The target is a bacterial YaeQ family protein: MALSARICKAELNVIDMDRHYYQQHSLTLAQHPSETDERLMVRLLVFALQASESLTFTKGLSTDDEPDLWQKSLSDDIELWIELGLPSEKRLKKASGRSQQVIVYTYGSGSAEMWWKQMEAPLARFKNISVFHIDTETTEALSKLVQRNMDVQISLQDGEVTWDSGEKNLSFTPEKLR

The starting binder is an antibody Fv: VH: QVQLVQSGAEVKKPGSSVKVSCKASGGTFSDYFVSWVRQAPGQGLEWMGWILPIQQMPNYAQKFQGRVIITADESSNTAYMELNSLKSEDTAVYYCAKDGRRPGPNGKYKLLLVEDIWGQGTMVTVSS VL: DIVLTQTPLSLPVSLGDQASISCRSSQSLLTSKGTNKLHWYLQKPGQSPKLLIYKASNRFSGVPDRFSGSGSGTDFTLKISRVEAEDLGVYFCSQNLSIFRITFGAGTKLELK

The site lies mostly on beta strands, with nonpolar surface at Ile15, Met17 and Tyr22 and acidic side chains including Asp158, Glu160 and Asp164. The antibody's CDR-H2 covers Ile15 and Tyr22, CDR-L3 spans Ile15, Gln153 to Ser155 and Asp164, CDR-H3 reaches Gln157 and Asp158, and CDR-L1 meets Glu160 and Thr173.

Numbering is sequential along each chain, and residues without a heavy-chain or light-chain label belong to the target. All structures and outcomes here are computed predictions, untested by experiment.

## Round 1: CDR-L1

Light-chain serine 32 to threonine leaves predicted binding essentially unchanged. Threonine keeps the hydroxyl and the hydrogen bonds to Glu160 and Thr173. A backbone hydrogen bond to Glu160 goes, while heavy-chain Arg102 gains a salt bridge with Asp158. The starting design remains the baseline, the design on which new mutations are made.

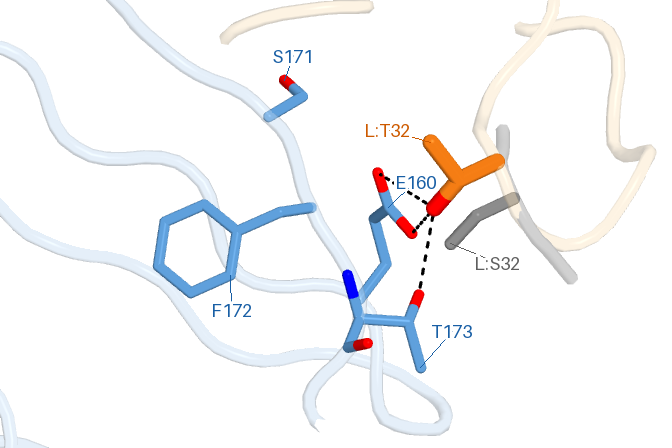
Light-chain serine 32 (gray) to threonine (orange), with target residues Glu160, Ser171, Phe172 and Thr173 in blue. Dashes in these pictures mark polar contacts in a single prediction; the description keeps to bonds found in a majority of the models.

## Round 2: CDR-H3 and L3

Heavy-chain leucine 111 to serine, light-chain phenylalanine 100 to asparagine and light-chain arginine 101 to tyrosine give a far poorer predicted binder, which is discarded. The original residues supply, respectively, a backbone hydrogen bond to Gln157, packing against Ile15 and Gln153 to Ser155, and a salt bridge with Asp164. The mutant cannot be placed reliably on the target, and no one mutation can be blamed.

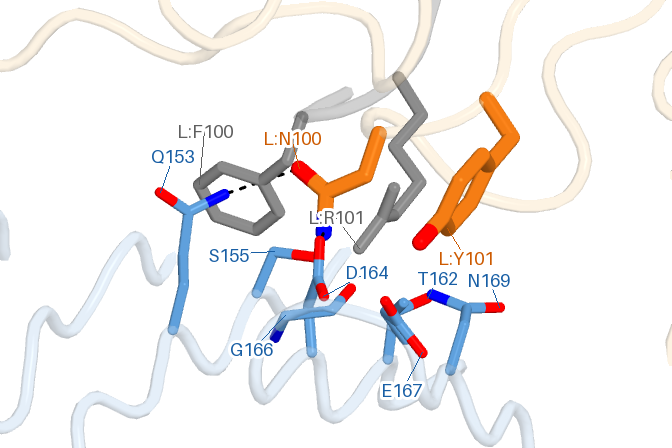
Light-chain phenylalanine 100 to asparagine and arginine 101 to tyrosine, near Gln153, Ser155 and Asp164.

## Round 3: CDR-L3

Light-chain serine 98 to asparagine improves predicted binding. Serine only grazes Thr162 and Asp164, whereas asparagine rests against Thr162, probably thanks to its longer reach. Although heavy-chain Leu111 loses its backbone hydrogen bond to Gln157, this design becomes the baseline.

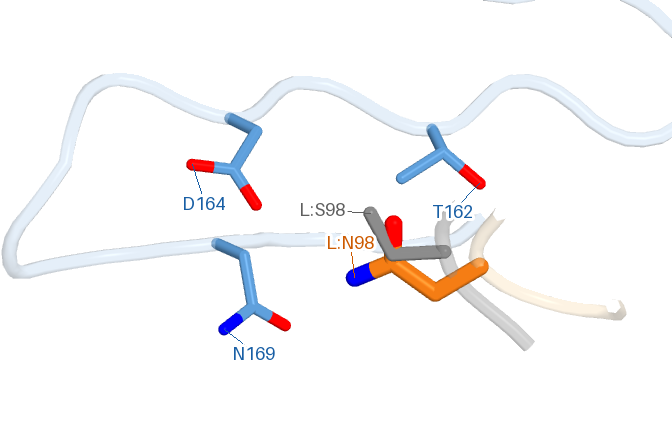
Light-chain serine 98 to asparagine, beside Thr162, Asp164 and Asn169.

## Round 4: CDR-H2, H3 and L3

With heavy-chain glutamine 55 to isoleucine, heavy-chain tyrosine 109 to asparagine and light-chain phenylalanine 100 to asparagine, predicted binding is greatly reduced, so the baseline stays. The isoleucine adds contact with Gln23, and removing the tyrosine costs a marginal contact with His20. Light-chain Asn100 trades broad packing for hydrogen bonds to Gln153 and Asp164, plausibly a poor exchange. Heavy-chain Asn59 also lets go of Gln153, and light-chain Asn98 of Thr162.

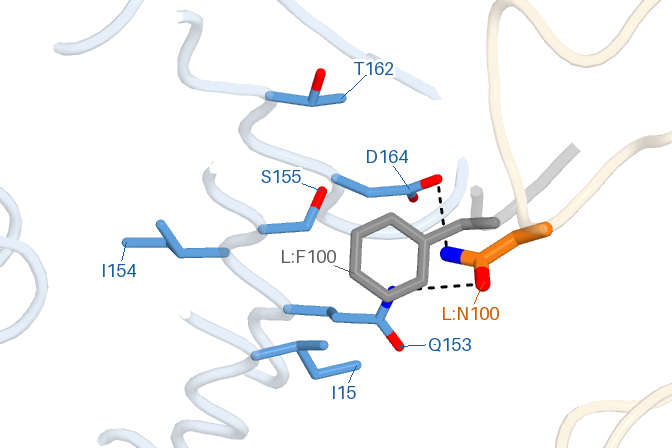
Light-chain phenylalanine 100 to asparagine, among Ile15, Gln153 and Asp164.

## Round 5: CDR-H2

Heavy-chain glutamine 55 to alanine makes little difference to predicted binding and is not kept. Most of this position's contact with Tyr22 disappears, suggesting that it contributes little.

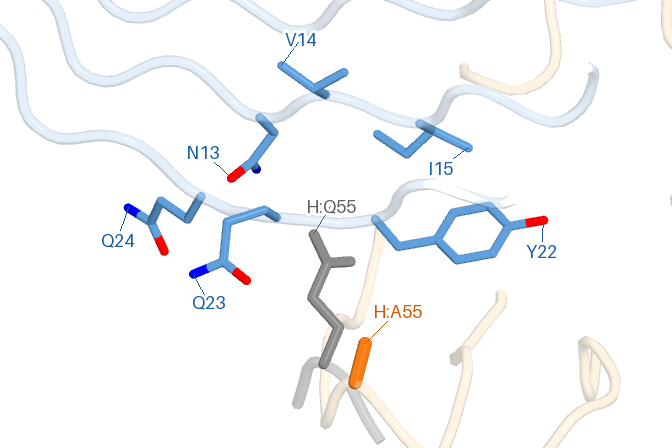
Heavy-chain glutamine 55 to alanine, near Ile15, Tyr22 and Gln23.

## Round 6: CDR-L1

Light-chain lysine 33 to arginine gives a comparable predicted binder, and lysine stays. Arginine still lies against Asp158, and adds contact with Gly159 and a salt bridge with Asp18. The new ion pair may only repay the cost of shedding water.

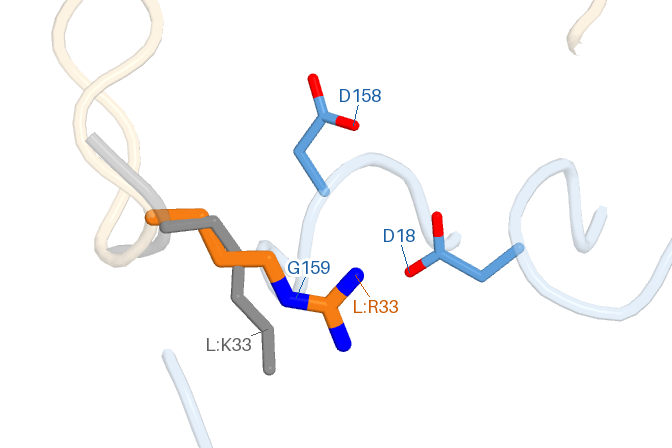
Light-chain lysine 33 to arginine, with Asp18, Asp158 and Gly159.

## Round 7: CDR-H2 and L3

Heavy-chain leucine 52 to isoleucine, heavy-chain asparagine 59 to methionine and light-chain leucine 97 to glycine leave predicted binding about level. Isoleucine preserves the contact with Tyr22, and methionine replaces a hydrogen bond to Gln153 with packing. Glycine loses a backbone hydrogen bond to Gln157 and merely brushes Thr162. These effects may be small or may cancel, and the baseline stands.

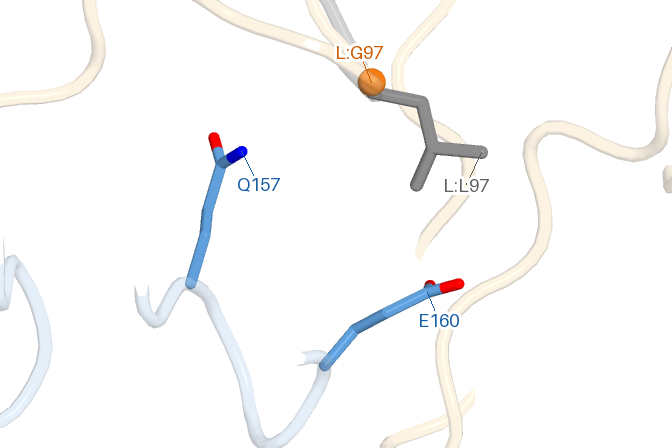
Light-chain leucine 97 to glycine, near Gln157 and Glu160.

## Round 8: CDR-L3

Light-chain phenylalanine 100 to methionine sharply reduces predicted binding. Methionine still reaches Ile15 and Gln153 but gives up Ile154, Ser155 and Asp164. New contacts from heavy-chain Leu113 to Met17 and light-chain Ser32 to Glu160 do not compensate.

This mutation stands alone, so the loss can be assigned to it. Hydrophobicity seems insufficient here: a flat, rigid ring probably covers the strand surface as a flexible chain cannot. Phenylalanine stays.

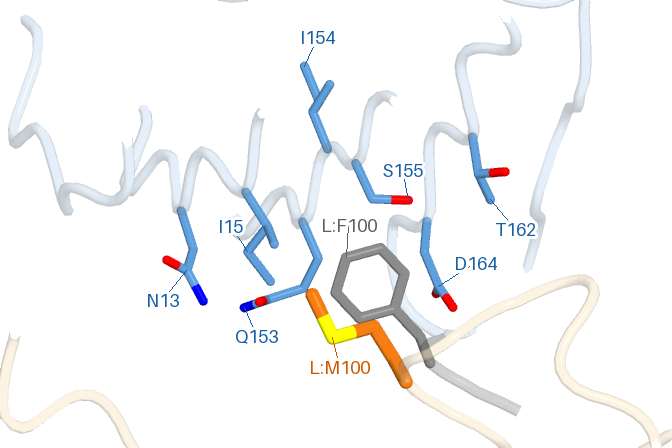
Light-chain phenylalanine 100 to methionine, with Ile15, Gln153, Ile154, Ser155 and Asp164.

## Round 9: CDR-L1 and L3

Three light-chain mutations, serine 32 to tyrosine, asparagine 98 to glutamine and phenylalanine 100 to tyrosine, make a much poorer predicted binder and are dropped. Each enlarges a residue already touching the target, at Thr173, Thr162 and the Ile15 patch respectively. Crowding is possible, but the modelled complex is too uncertain to show a cause.

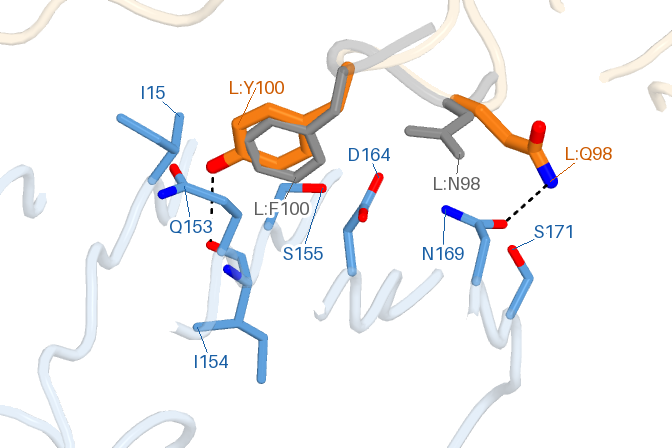
Light-chain phenylalanine 100 to tyrosine and asparagine 98 to glutamine, near Ile15, Ser155 and Asp164.

## Round 10: CDR-H2, L1 and L3

After heavy-chain glutamine 55 to lysine, light-chain threonine 35 to isoleucine and light-chain phenylalanine 100 to leucine, predicted binding falls steeply, and none is kept. Lysine maintains contact with Tyr22, isoleucine touches Asp158 without threonine's hydrogen bond, and leucine retains only Gln153 of the ring's partners. In the heavy chain, Phe33, Asn59 and Lys110 also lose their respective interactions with target Ile15, Gln153 and Asp158. Given round 8, the missing ring is a likely contributor.

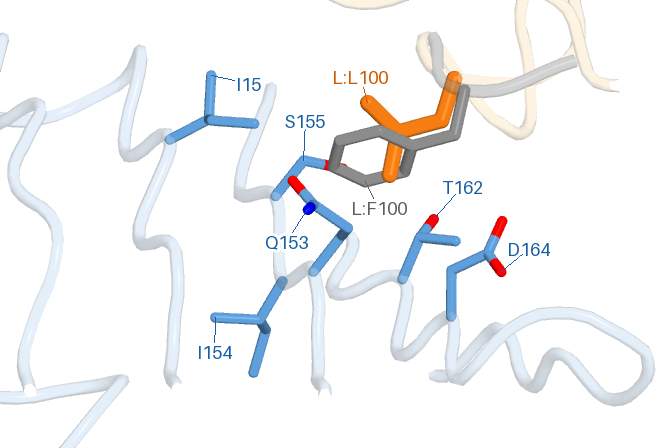
Light-chain phenylalanine 100 to leucine, with Ile15, Gln153 and Ser155.

## Round 11: CDR-L1

Light-chain serine 32 to histidine has no appreciable effect on predicted binding, so the baseline holds. Histidine stays against Thr173 but exchanges the hydrogen bond there for a backbone one to Glu160, apparently an even trade.

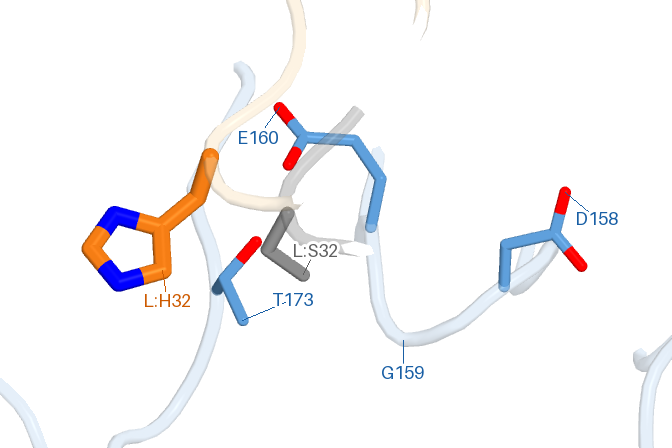
Light-chain serine 32 to histidine, beside Glu160 and Thr173.

## Round 12: CDR-H1, L1 and L3

Heavy-chain phenylalanine 33 to isoleucine, light-chain serine 32 to alanine and light-chain phenylalanine 100 to serine greatly reduce predicted binding and are set aside. They remove two rings that lie on Ile15, along with the hydroxyl facing Thr173. No dependable binding arrangement emerges, so lost aromatic packing is only a plausible explanation.

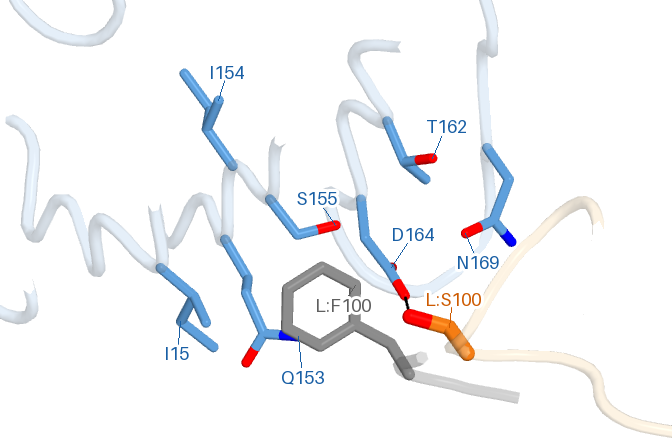
Light-chain phenylalanine 100 to serine, near Ile15, Gln153 and Asp164.

## Round 13: CDR-H1, H3 and L1

Combining heavy-chain phenylalanine 33 to valine, heavy-chain tyrosine 109 to glutamine and light-chain lysine 33 to valine yields a poorer predicted binder, leaving the baseline in place. Neither new heavy-chain residue holds a stable contact, so the phenylalanine's packing on Ile15 and Tyr22 is lost. Light-chain Val33 still touches Asp158 but offers no complementary charge, and heavy-chain Asn59 loses its hydrogen bond to Gln153. Any of these may matter, despite contacts gained elsewhere with Met17 and Glu160.

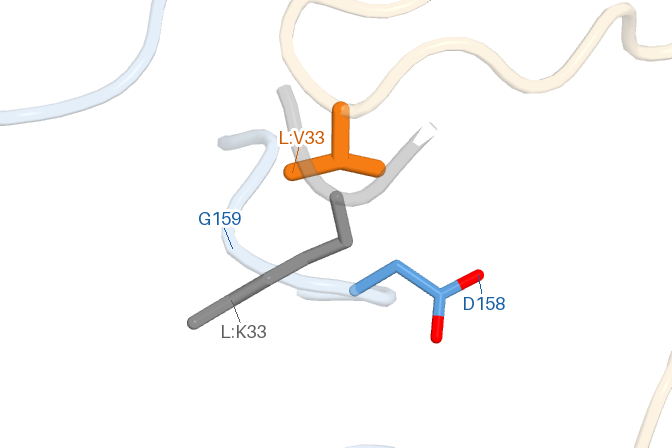
Light-chain lysine 33 to valine, beside Asp158 and Gly159.

## Round 14: CDR-H2, H3 and L1

Heavy-chain glutamine 55 to lysine, heavy-chain lysine 110 to arginine and light-chain serine 32 to glutamine give a better predicted binder, and all three enter the baseline. Heavy-chain Lys55 remains on Tyr22, while heavy-chain Arg110 makes a backbone hydrogen bond to Gln157 in place of the salt bridge with Asp158.

Where serine engages only Thr173, light-chain Gln32 hydrogen-bonds to Asp135 and the Thr173 backbone and rests against Phe172. The long amide's reach is an attractive explanation, but its contribution is not isolated here.

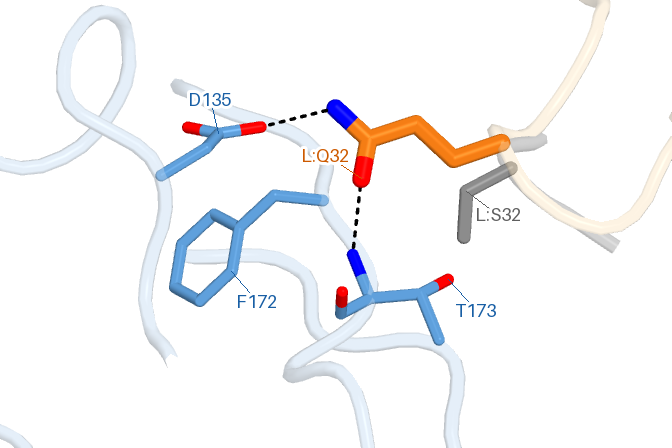
Light-chain serine 32 to glutamine near Asp135, Phe172 and Thr173, with the old binder overlaid on the new pose.

## Round 15: CDR-L1

The light-chain mutations threonine 31 to serine, glutamine 32 to threonine and lysine 33 to arginine reduce predicted binding and are not retained. Serine nearly loses touch with Glu160, the new threonine holds Thr173 but misses Asp135 and Phe172, and arginine packs against Asp158 instead of Glu160 and Thr173. The loop's smaller footprint probably outweighs a new salt bridge from light-chain Lys37 to Asp158.

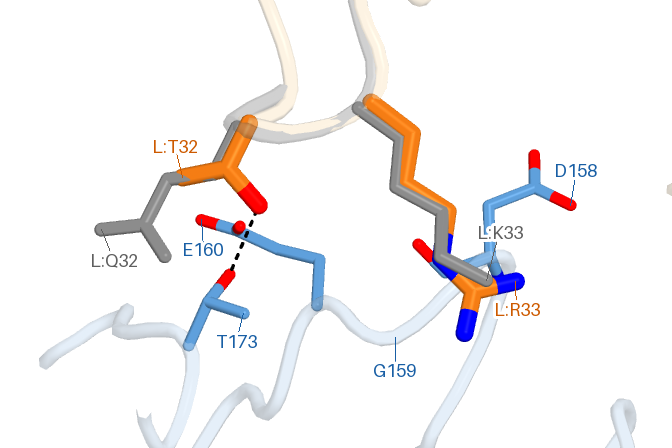
Light-chain glutamine 32 to threonine and lysine 33 to arginine near Asp158, Glu160 and Thr173, with the old binder overlaid on the new pose.

## Round 16: CDR-H3

With heavy-chain leucine 111 to isoleucine, predicted binding is much the same, and leucine stays. Leucine scarcely reaches Gln157, whereas isoleucine makes a backbone hydrogen bond to it and contacts Met17 and His20. Heavy-chain Leu113 also meets Met17, while light-chain Arg101 loses packing on Gly166. The contacts do not explain why these additions bring no gain.

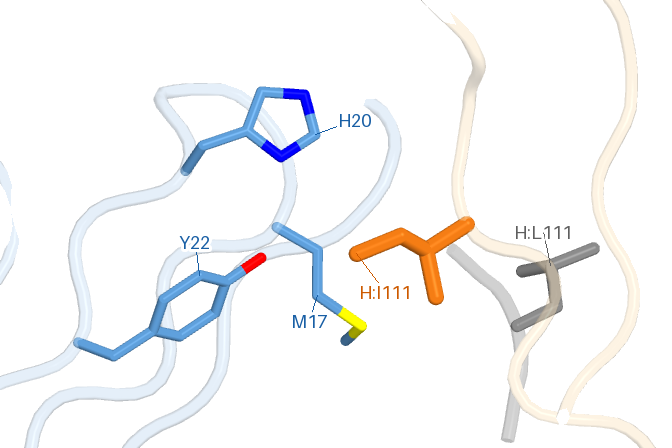
Heavy-chain leucine 111 to isoleucine near Met17, His20 and Tyr22, with the old binder overlaid on the new pose.

## What the predictions favor

The best predicted binder is the round 14 design, carrying heavy-chain Lys55 and Arg110 and light-chain Gln32 and Asn98: VH: QVQLVQSGAEVKKPGSSVKVSCKASGGTFSDYFVSWVRQAPGQGLEWMGWILPIKQMPNYAQKFQGRVIITADESSNTAYMELNSLKSEDTAVYYCAKDGRRPGPNGKYRLLLVEDIWGQGTMVTVSS VL: DIVLTQTPLSLPVSLGDQASISCRSSQSLLTQKGTNKLHWYLQKPGQSPKLLIYKASNRFSGVPDRFSGSGSGTDFTLKISRVEAEDLGVYFCSQNLNIFRITFGAGTKLELK

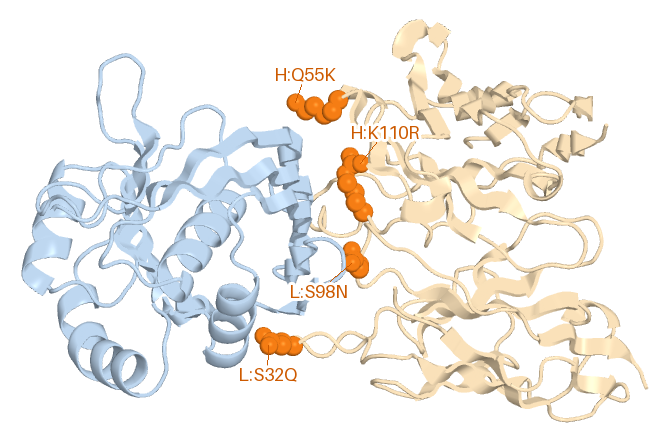
The final complex, with the target pale blue, the binder pale orange and side chains that differ from the start as orange spheres.

This interface is confidently modelled, and its clearest preference is for phenylalanine at light-chain position 100, spread across Ile15, Gln153 to Ser155 and Asp164. Every design lacking it is a far poorer predicted binder, although only methionine is tested alone. Nearby, the predictions favor asparagine over serine at light-chain position 98, against Thr162. On weaker evidence from combined mutations, they also favor keeping light-chain Arg101 paired with Asp164 and the ring of heavy-chain Phe33 on Ile15 and Tyr22.

In CDR-L1, the favored set is polar: light-chain Thr31 bonded to Glu160, light-chain Gln32 reaching Asp135 and Phe172, and light-chain Lys33 beside Asp158 and Glu160. Heavy-chain position 55 appears tolerant, as does heavy-chain position 111 for a conservative exchange.

The predictions argue against replacing the two phenylalanines on Ile15 with aliphatic or polar residues, and against shrinking the reach of CDR-L1. They also caution against assuming that an extra salt bridge or contact makes a better predicted binder.